# Reading a Binder Interface: The DUF6487 Domain-Containing Protein from Clostridia

The surface covered here is built from loops and a short helical stretch. It offers exposed backbone, a few nonpolar and aromatic side chains, small hydroxyl-bearing residues, and both positive and negative charges. A binder therefore has to combine snug nonpolar contact with well-placed polar groups. The target is the DUF6487 domain-containing protein from Clostridia, and the binder is a 68-residue minibinder.

Every structure and every outcome below comes from a model's prediction; nothing has been measured in the laboratory, so whether any of these designs binds is unknown.

Target sequence: MMKDDLIEYLCPYCGCRMEEGTFRSRGGNYFLPIGQKAPLAYSQSSFEEKGAIMLPPDAFSTKPPTWPKAYVCRNCKKIILSY

Starting binder sequence: SPQIIIFELENGGELVIGIDFEELSKLSPEEQKRILRKMFDDMLNKAKKDGNEEAVEIIRKLKSIFLN

Co-folded model of the target and the binder:
Amino acid sequence: MMKDDLIEYLCPYCGCRMEEGTFRSRGGNYFLPIGQKAPLAYSQSSFEEKGAIMLPPDAFSTKPPTWPKAYVCRNCKKIILSY
Amino acid sequence: SPQIIIFELENGGELVIGIDFEELSKLSPEEQKRILRKMFDDMLNKAKKDGNEEAVEIIRKLKSIFLN
Repeated sequence: MMKDDLIEYLCPYCGCRMEEGTFRSRGGNYFLPIGQKAPLAYSQSSFEEKGAIMLPPDAFSTKPPTWPKAYVCRNCKKIILSY
Repeated sequence: SPQIIIFELENGGELVIGIDFEELSKLSPEEQKRILRKMFDDMLNKAKKDGNEEAVEIIRKLKSIFLN
């Protein structure tokens, strides 16, 4: 019974079981390639020019945020999410 | 680093504005306006696609303030 509610995801780094959750933030966090200066203004085009990747939730959206799934490996202290 | 201003919207969403005023001020007035115009136009397009009239109105007012 309880086993049916578990989805097992193994950490690709250490093989330990990861825990499923949601990535929660206010937004506005982004990846910026090394060697690029931060955008002077927040916009889709300025991020694209810099190769920057807006992390969820989409700060450019005016819709209520959605919280994507994320997986934590507590052994490696790593979190994996898709953007 | 950009300064971040957040407007809470009635639908539970947010309108996020990020501008690095310090770095922007080092550019010519014409380049400053080009960058800001592009930002506001991107924001306006996105808000219109989202169907968020409250956000559209806020963006229009801000665009007018910054770009005449």

In the starting model, the binder's two strands and the loops beside them lie near target residues Y42, T62 and P64. Helix 1 meets L40, and helix 2 runs past A41, S43, S45, F60 and K63. Each mutant is compared with the parent sequence, meaning the best design so far. Substitutions that give a predicted gain are carried forward; all others are dropped.

## The T62 and K63 edge

What happens when D50, on binder helix 2, becomes asparagine in D50N?

The mutant shows a predicted loss, so D50 stays. In the parent sequence, D50 hydrogen-bonds to both the backbone and the side chain of target T62 and lies against K63. N50 still touches K63, but its hydrogen bond goes to the backbone of S61 instead. Losing a negative charge beside the positive K63 probably contributes.

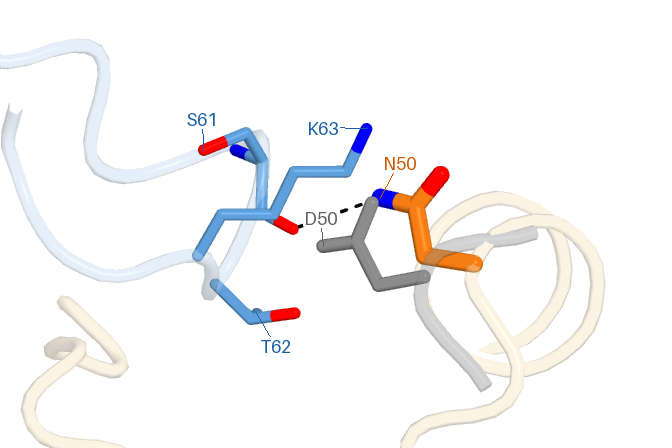
Close-up of D50N, with the old side chain in gray, the new one in orange and target residues S61, T62 and K63 in blue. Here and below, any dashes link polar atoms that lie close in one sampled model; the discussion ignores those that don't recur across predictions.

On binder strand 2, what does the single added methyl group of G13A do?

It brings a predicted gain, and A13 joins the parent sequence. G13 only grazes T62, K63 and P64, whereas A13 settles against T62. Nearby, E14 gains a hydrogen bond to the backbone of G27 and V16 meets G27. A likely reason is that the small nonpolar group fills a little space without crowding the target.

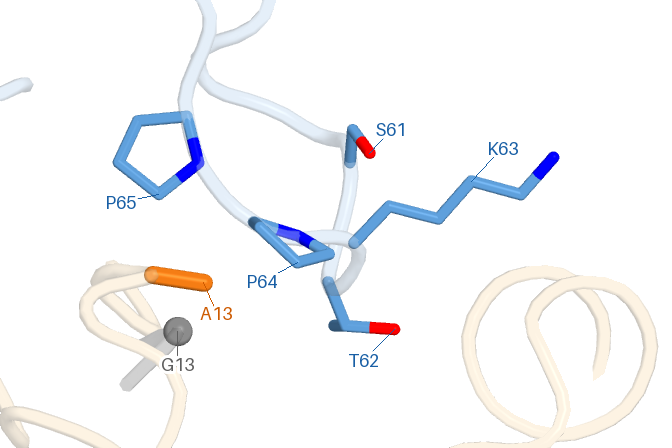
Close-up of G13A with target residues S61, T62, K63, P64 and P65.

## Y42 and the long second helix

How does the binder respond to G18H/K46Q, which alters strand 2 and helix 2 together?

This pair gives a predicted gain, and both substitutions are kept. The backbone at position 18 keeps its hydrogen bond with the backbone of Y42, while the new H18 side chain also lies against Y42. K46 rests on F60; Q46 instead hydrogen-bonds to Q44. Some contacts from P2, I4 and E14 disappear. The added surface at Y42 may help, but the pair cannot show which substitution matters.

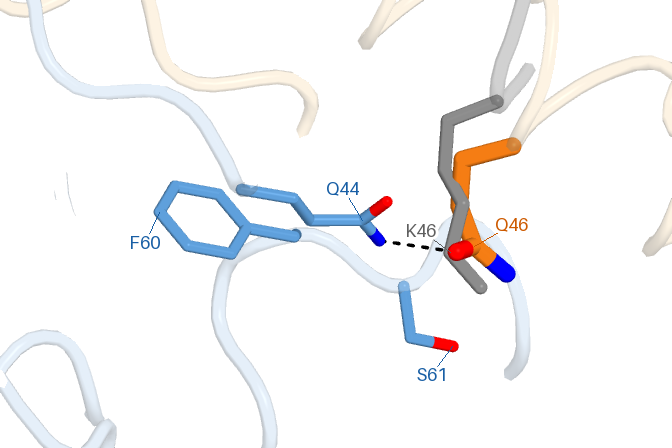
Close-up of K46Q with target residues Q44, F60 and S61.

What follows from K38R/M43H/N45K/E57R, with three changes on helix 2 and one on helix 3?

A predicted gain follows, and all four substitutions move forward. R38 keeps K38's contact with S45 and adds a salt bridge to the target's E49. H43 hydrogen-bonds to the backbone of Y42, where M43 has no steady contact. Neither K45 nor R57 touches the target steadily. The new polar contacts are a plausible source of the gain, though its share per substitution is unknown.

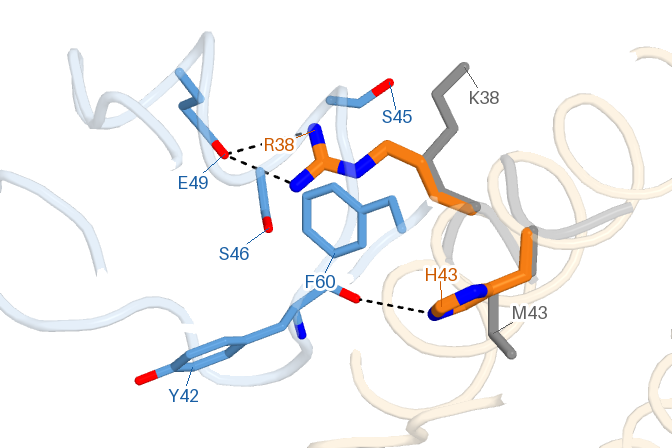
Close-up of K38R and M43H with target residues Y42, S45, S46, E49 and F60.

Can the binder absorb N11D/L24V/I35K/A47L, spread over a loop and both long helices?

The result is a large predicted loss, and the parent sequence stands. There, N11 hydrogen-bonds to the backbone of T62 and touches P64, L24 meets L40, I35 sits close to L40 and A41, and A47 lies near T62. For the mutant, the model finds no bound arrangement it trusts, so new contacts cannot be read. One suspect is the charge that I35K places near nonpolar residues, but the four changes are not separated.

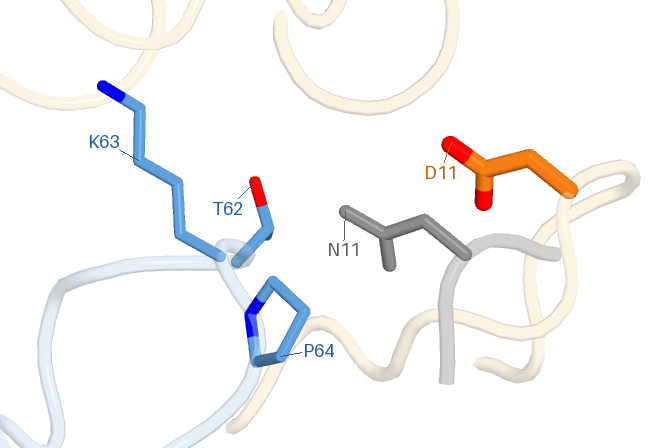
Close-up of N11D with target residues T62, K63 and P64.

Would a much larger aromatic side chain on strand 2, H18W, improve matters?

The prediction barely moves, so H18 remains. W18 keeps the backbone pairing with Y42 and reaches G27, G28 and Y30 as well as Y42. Elsewhere, E8 forms a salt bridge with R26. The longer contact list does not translate into a better predicted rank, and the contacts do not say why.

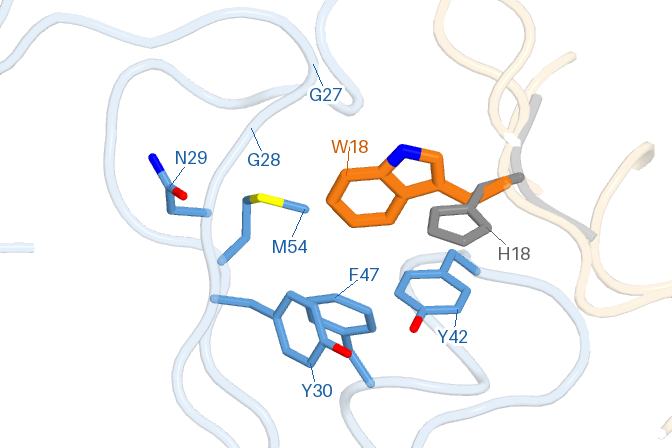
Close-up of H18W with target residues G27, G28, N29, Y30, Y42, F47 and M54.

On helix 1, does it matter if the charged E23 becomes the nonpolar methionine of E23M?

There is no clear predicted difference, and E23 is retained. Both side chains lie against L40, and no other contact changes. Since E23 has no charged partner on the target, the loss of its charge plausibly costs little.

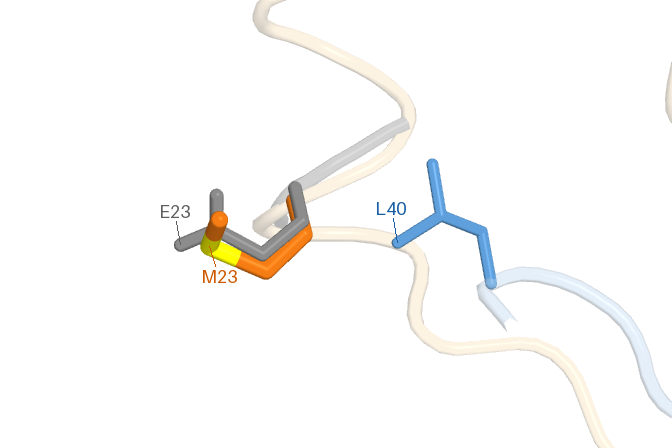
Close-up of E23M with target residue L40.

What if position 18 carries phenylalanine, as in H18F?

This mutant has a predicted loss, and H18 stays. F18 still touches Y42 and keeps the backbone hydrogen bond, but H43 loses its bond to the Y42 backbone. Phenylalanine is aromatic like histidine and tryptophan but has no polar group in its side chain, which may be part of the reason.

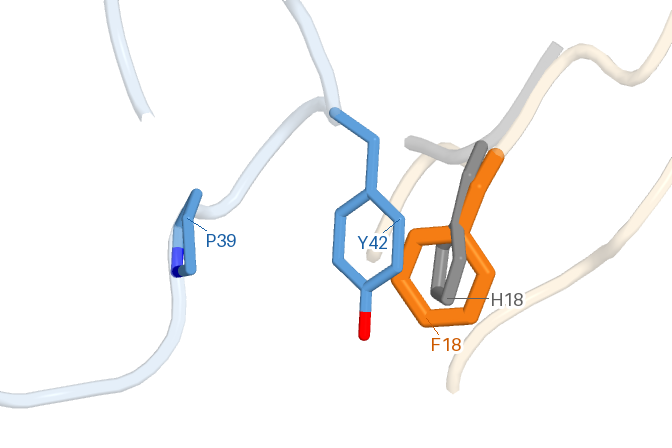
Close-up of H18F with target residues P39 and Y42.

## Strand 1, and helix 2 beside A41

How much can depend on L9I, a swap between two nonpolar residues of equal size on strand 1?

A large predicted loss results, and L9 is kept. L9 only lightly meets T62, while I9 has no steady contact there. H43 also loses its hydrogen bond to the Y42 backbone. These contacts are too modest to explain the size of the drop; the differently branched side chain may fit its surroundings poorly.

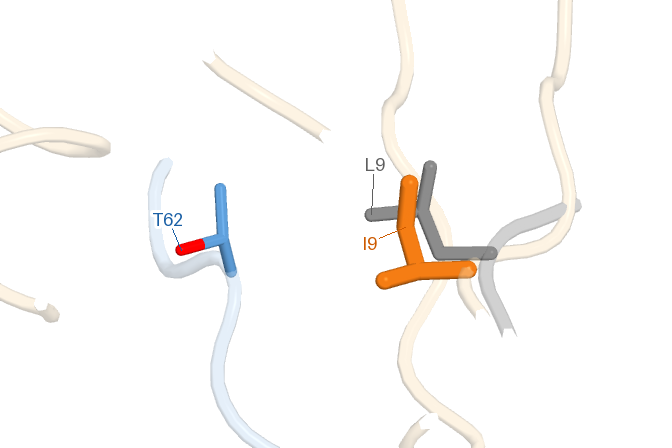
Close-up of L9I with target residue T62.

Does strand 2 tolerate more polar side chains in V16S/H18N?

Predicted rank stays about level, so the parent sequence is unchanged. V16 lightly meets A59, and S16 lightly meets G27. N18 keeps both the backbone pairing and the side-chain contact with Y42. I4 gains G27 and E8 gains a salt bridge with R26, while A13 loses K63. Preserved contact at Y42 fits the steady result, although opposing effects could also cancel.

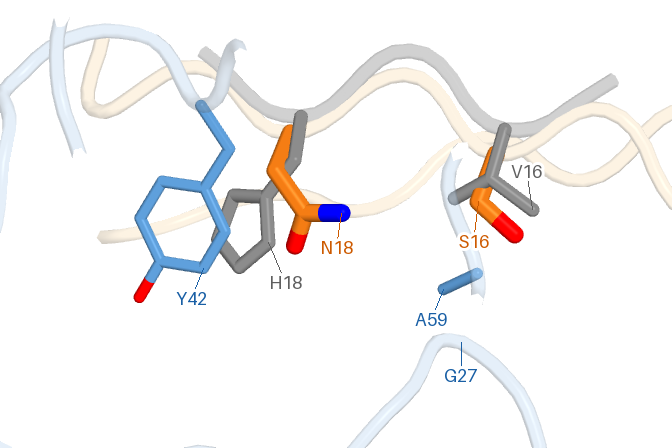
Close-up of H18N and V16S with target residues G27, Y42 and A59.

What does H18W/M39Y do, placing large aromatics on both strand 2 and helix 2?

It produces a predicted loss, and neither substitution is kept. W18 spreads over G28, Y30, Y42, M54 and F60, and Y39 adds Y42 to the A41 and S43 contacts of M39. However, L24 loses L40. Because H18W alone leaves the prediction level, suspicion falls on M39Y or on the combination.

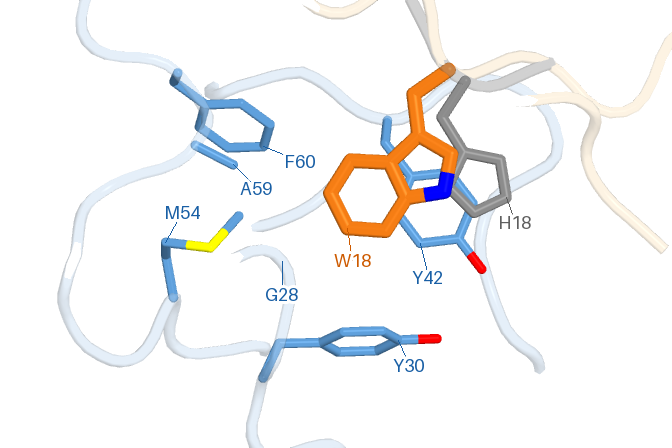
Close-up of H18W, in the mutant that also carries M39Y, with target residues G28, Y30, Y42, M54, A59 and F60.

And what does M39Y do by itself?

By itself it also gives a predicted loss, so M39 stays. Y39 again touches A41, Y42 and S43, and I19 gains A41, yet L24 again loses L40. Tyrosine's bulk may disturb the neighboring fit, which would make its extra contact with Y42 a poor trade.

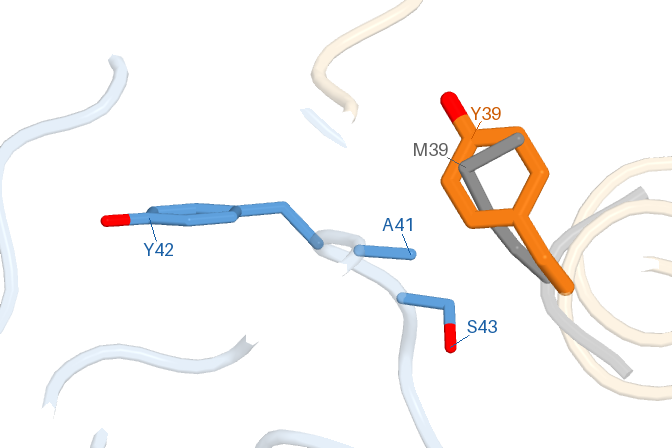
Close-up of M39Y with target residues A41, Y42 and S43.

How does the interface take L9Y/H18L/M39L/N52T, which touches both strands, helix 2 and a loop?

It takes a large predicted loss, and all four are dropped. Y9 still only lightly meets T62, and L18 keeps Y42. L39 holds A41 but gives up S43. N52 hydrogen-bonds to the backbone of T62, whereas T52 bonds to its side chain. L24 loses L40 as well. The mutant cannot assign blame, though L9I already shows that position 9 is sensitive.

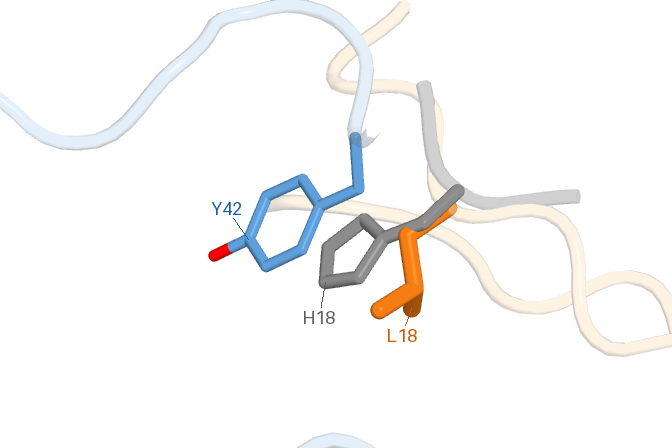
Close-up of H18L with target residue Y42.

## From L40 to R26, and back to T62

In the loop before helix 1, does I19L change the fit?

No clear predicted change appears, and I19 remains. I19 lightly meets L40 and A41, while L19 makes firmer contact with A41. Q46 also gains S61. Both versions are nonpolar and similar in size, which fits the level result.

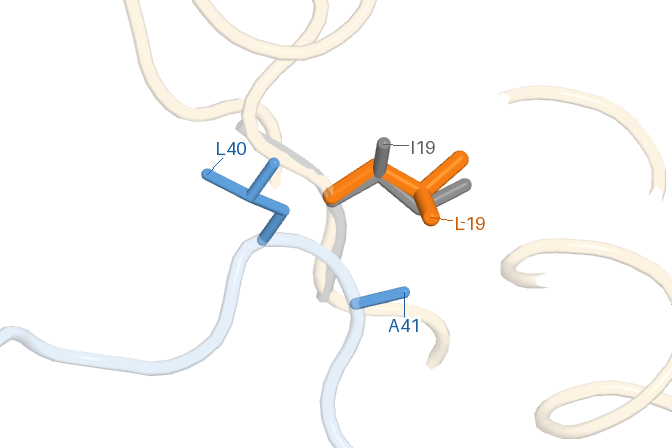
Close-up of I19L with target residues L40 and A41.

What comes of shortening an acidic side chain on strand 1 with E8D?

A predicted gain comes of it, and D8 enters the parent sequence. E8 has no steady target contact there, whereas D8 forms a salt bridge with R26. E14 also touches R26 and hydrogen-bonds to the G27 backbone, and V16 meets G27; A13 gives up K63. The shorter acid may simply suit the distance to R26 better.

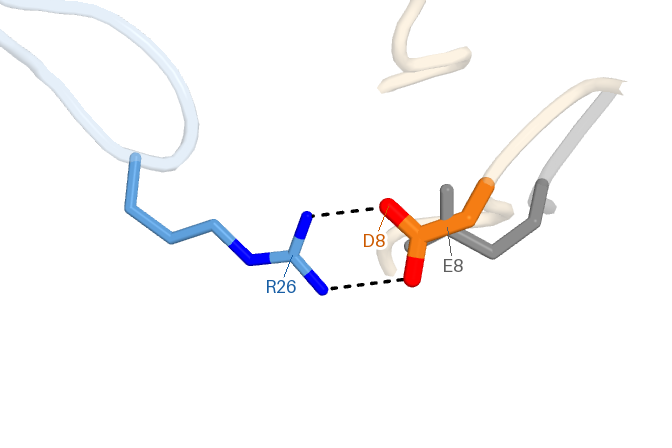
Close-up of E8D with target residue R26.

If size is nearly preserved but the charge is removed, as in D8N, what follows?

A predicted loss follows, so D8 stays. N8 has no steady target contact, and the salt bridge with R26 is gone. I6 and E14 also lose R26, and E14 loses its bond to the G27 backbone, while A13 regains K63. The likely reason is the missing negative charge opposite a positive arginine.

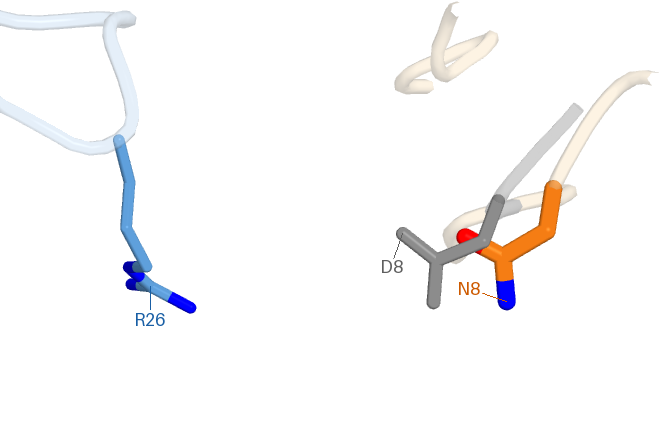
Close-up of D8N with target residue R26.

What is the effect of D8E/F21Y/H43M/K45N, which restores earlier residues at three positions and alters helix 1?

The effect is a predicted loss, and the parent sequence holds. E8 lacks the R26 salt bridge, and M43 lacks H43's hydrogen bond to the Y42 backbone. Positions 21 and 45 have no steady target contact either way. D8E undoes a substitution that helped alone, so it may account for much of the loss; the others remain unresolved.

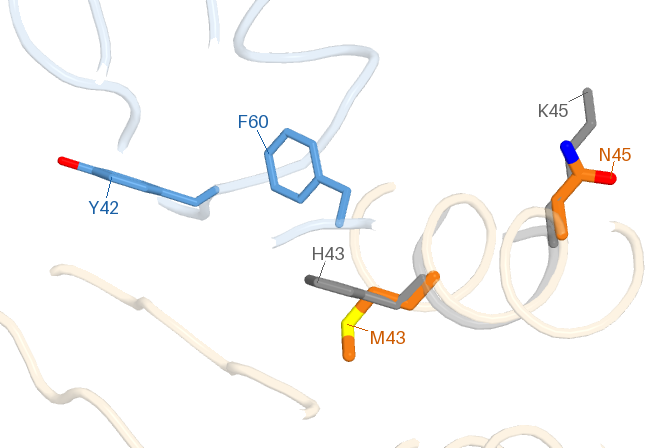
Close-up of H43M and K45N with target residues Y42 and F60.

Does the binder hold its place with I6Q/N11D/L24Y/A47D?

It suffers a large predicted loss, and none of the four is kept. In the parent sequence, I6 touches R26, N11 bonds to the T62 backbone and meets P64, L24 rests on L40, and A47 comes near T62. The model again offers no trustworthy bound arrangement. Replacing nonpolar I6 and A47 with polar or charged groups may hurt, but no single substitution can be blamed.

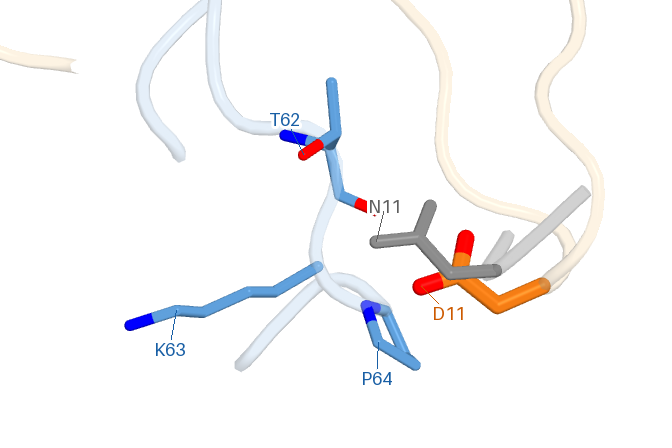
Close-up of N11D with target residues T62, K63 and P64.

What happens with N11Y/E14D/D20M/A47I, which changes two loops, strand 2 and helix 2?

A large predicted loss happens, and the parent sequence stays as it is. Y11 only skims P64 and loses N11's bond to the T62 backbone. D14 keeps the R26 salt bridge but loses the bond to the G27 backbone. M20 preserves D20's contacts with L40, and I47 gains T62. Losing polar contacts at positions 11 and 14 may matter, though the four effects are not separated.

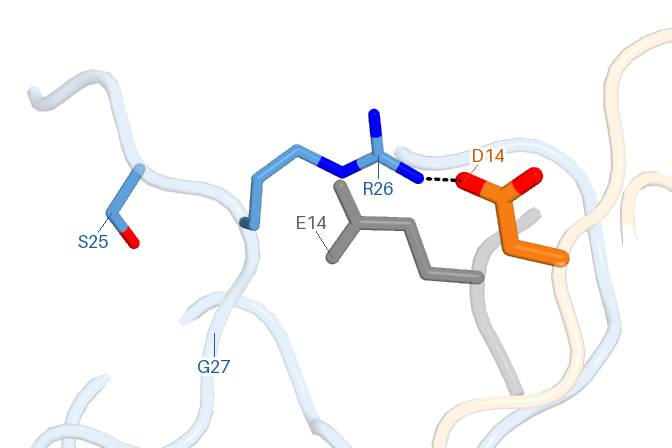
Close-up of E14D with target residues S25, R26 and G27.

## The complete interface

The best design overall is the mutant that adds E8D. It carries E8D, G13A, G18H, K38R, M43H, N45K, K46Q and E57R relative to the start, and its predicted gain over that start is large.

Final binder sequence: SPQIIIFDLENGAELVIHIDFEELSKLSPEEQKRILRRMFDDHLKQAKKDGNEEAVRIIRKLKSIFLN

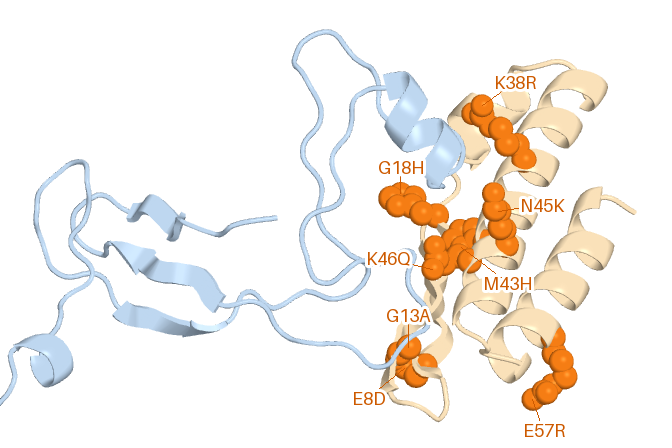
The whole final complex, with the target in pale blue, the binder in pale orange and the side chains that differ from the start as orange spheres.

## What this target wants from a binder

The predictions favor acidic side chains facing the target's positive residues. At position 8, aspartate opposite R26 does better than glutamate or asparagine, and at position 50, aspartate near T62 and K63 does better than asparagine. E14 also engages R26 and G27, but its own importance is not isolated.

They favor compact nonpolar contact near T62: alanine over glycine at position 13, and leucine over isoleucine at position 9. At position 39, beside A41 and S43, methionine is preferred to tyrosine. L24 meets L40, but it changes only in company, so its value is less certain.

Around Y42, position 18 accepts histidine or tryptophan, and asparagine when paired with V16S; phenylalanine does worse. R38 and H43 offer useful-looking polar contacts with E49 and the Y42 backbone, yet their separate effects are unknown. Positions 19 and 23 tolerate the single changes tried.

What to avoid is removing the charge at positions 8 or 50, altering L9, or adding bulk at M39. Changing N11 deserves caution too: every mutant that does so has a large predicted loss, but always alongside other substitutions. Finally, more contacts do not guarantee a better prediction, as W18 and Y39 both show.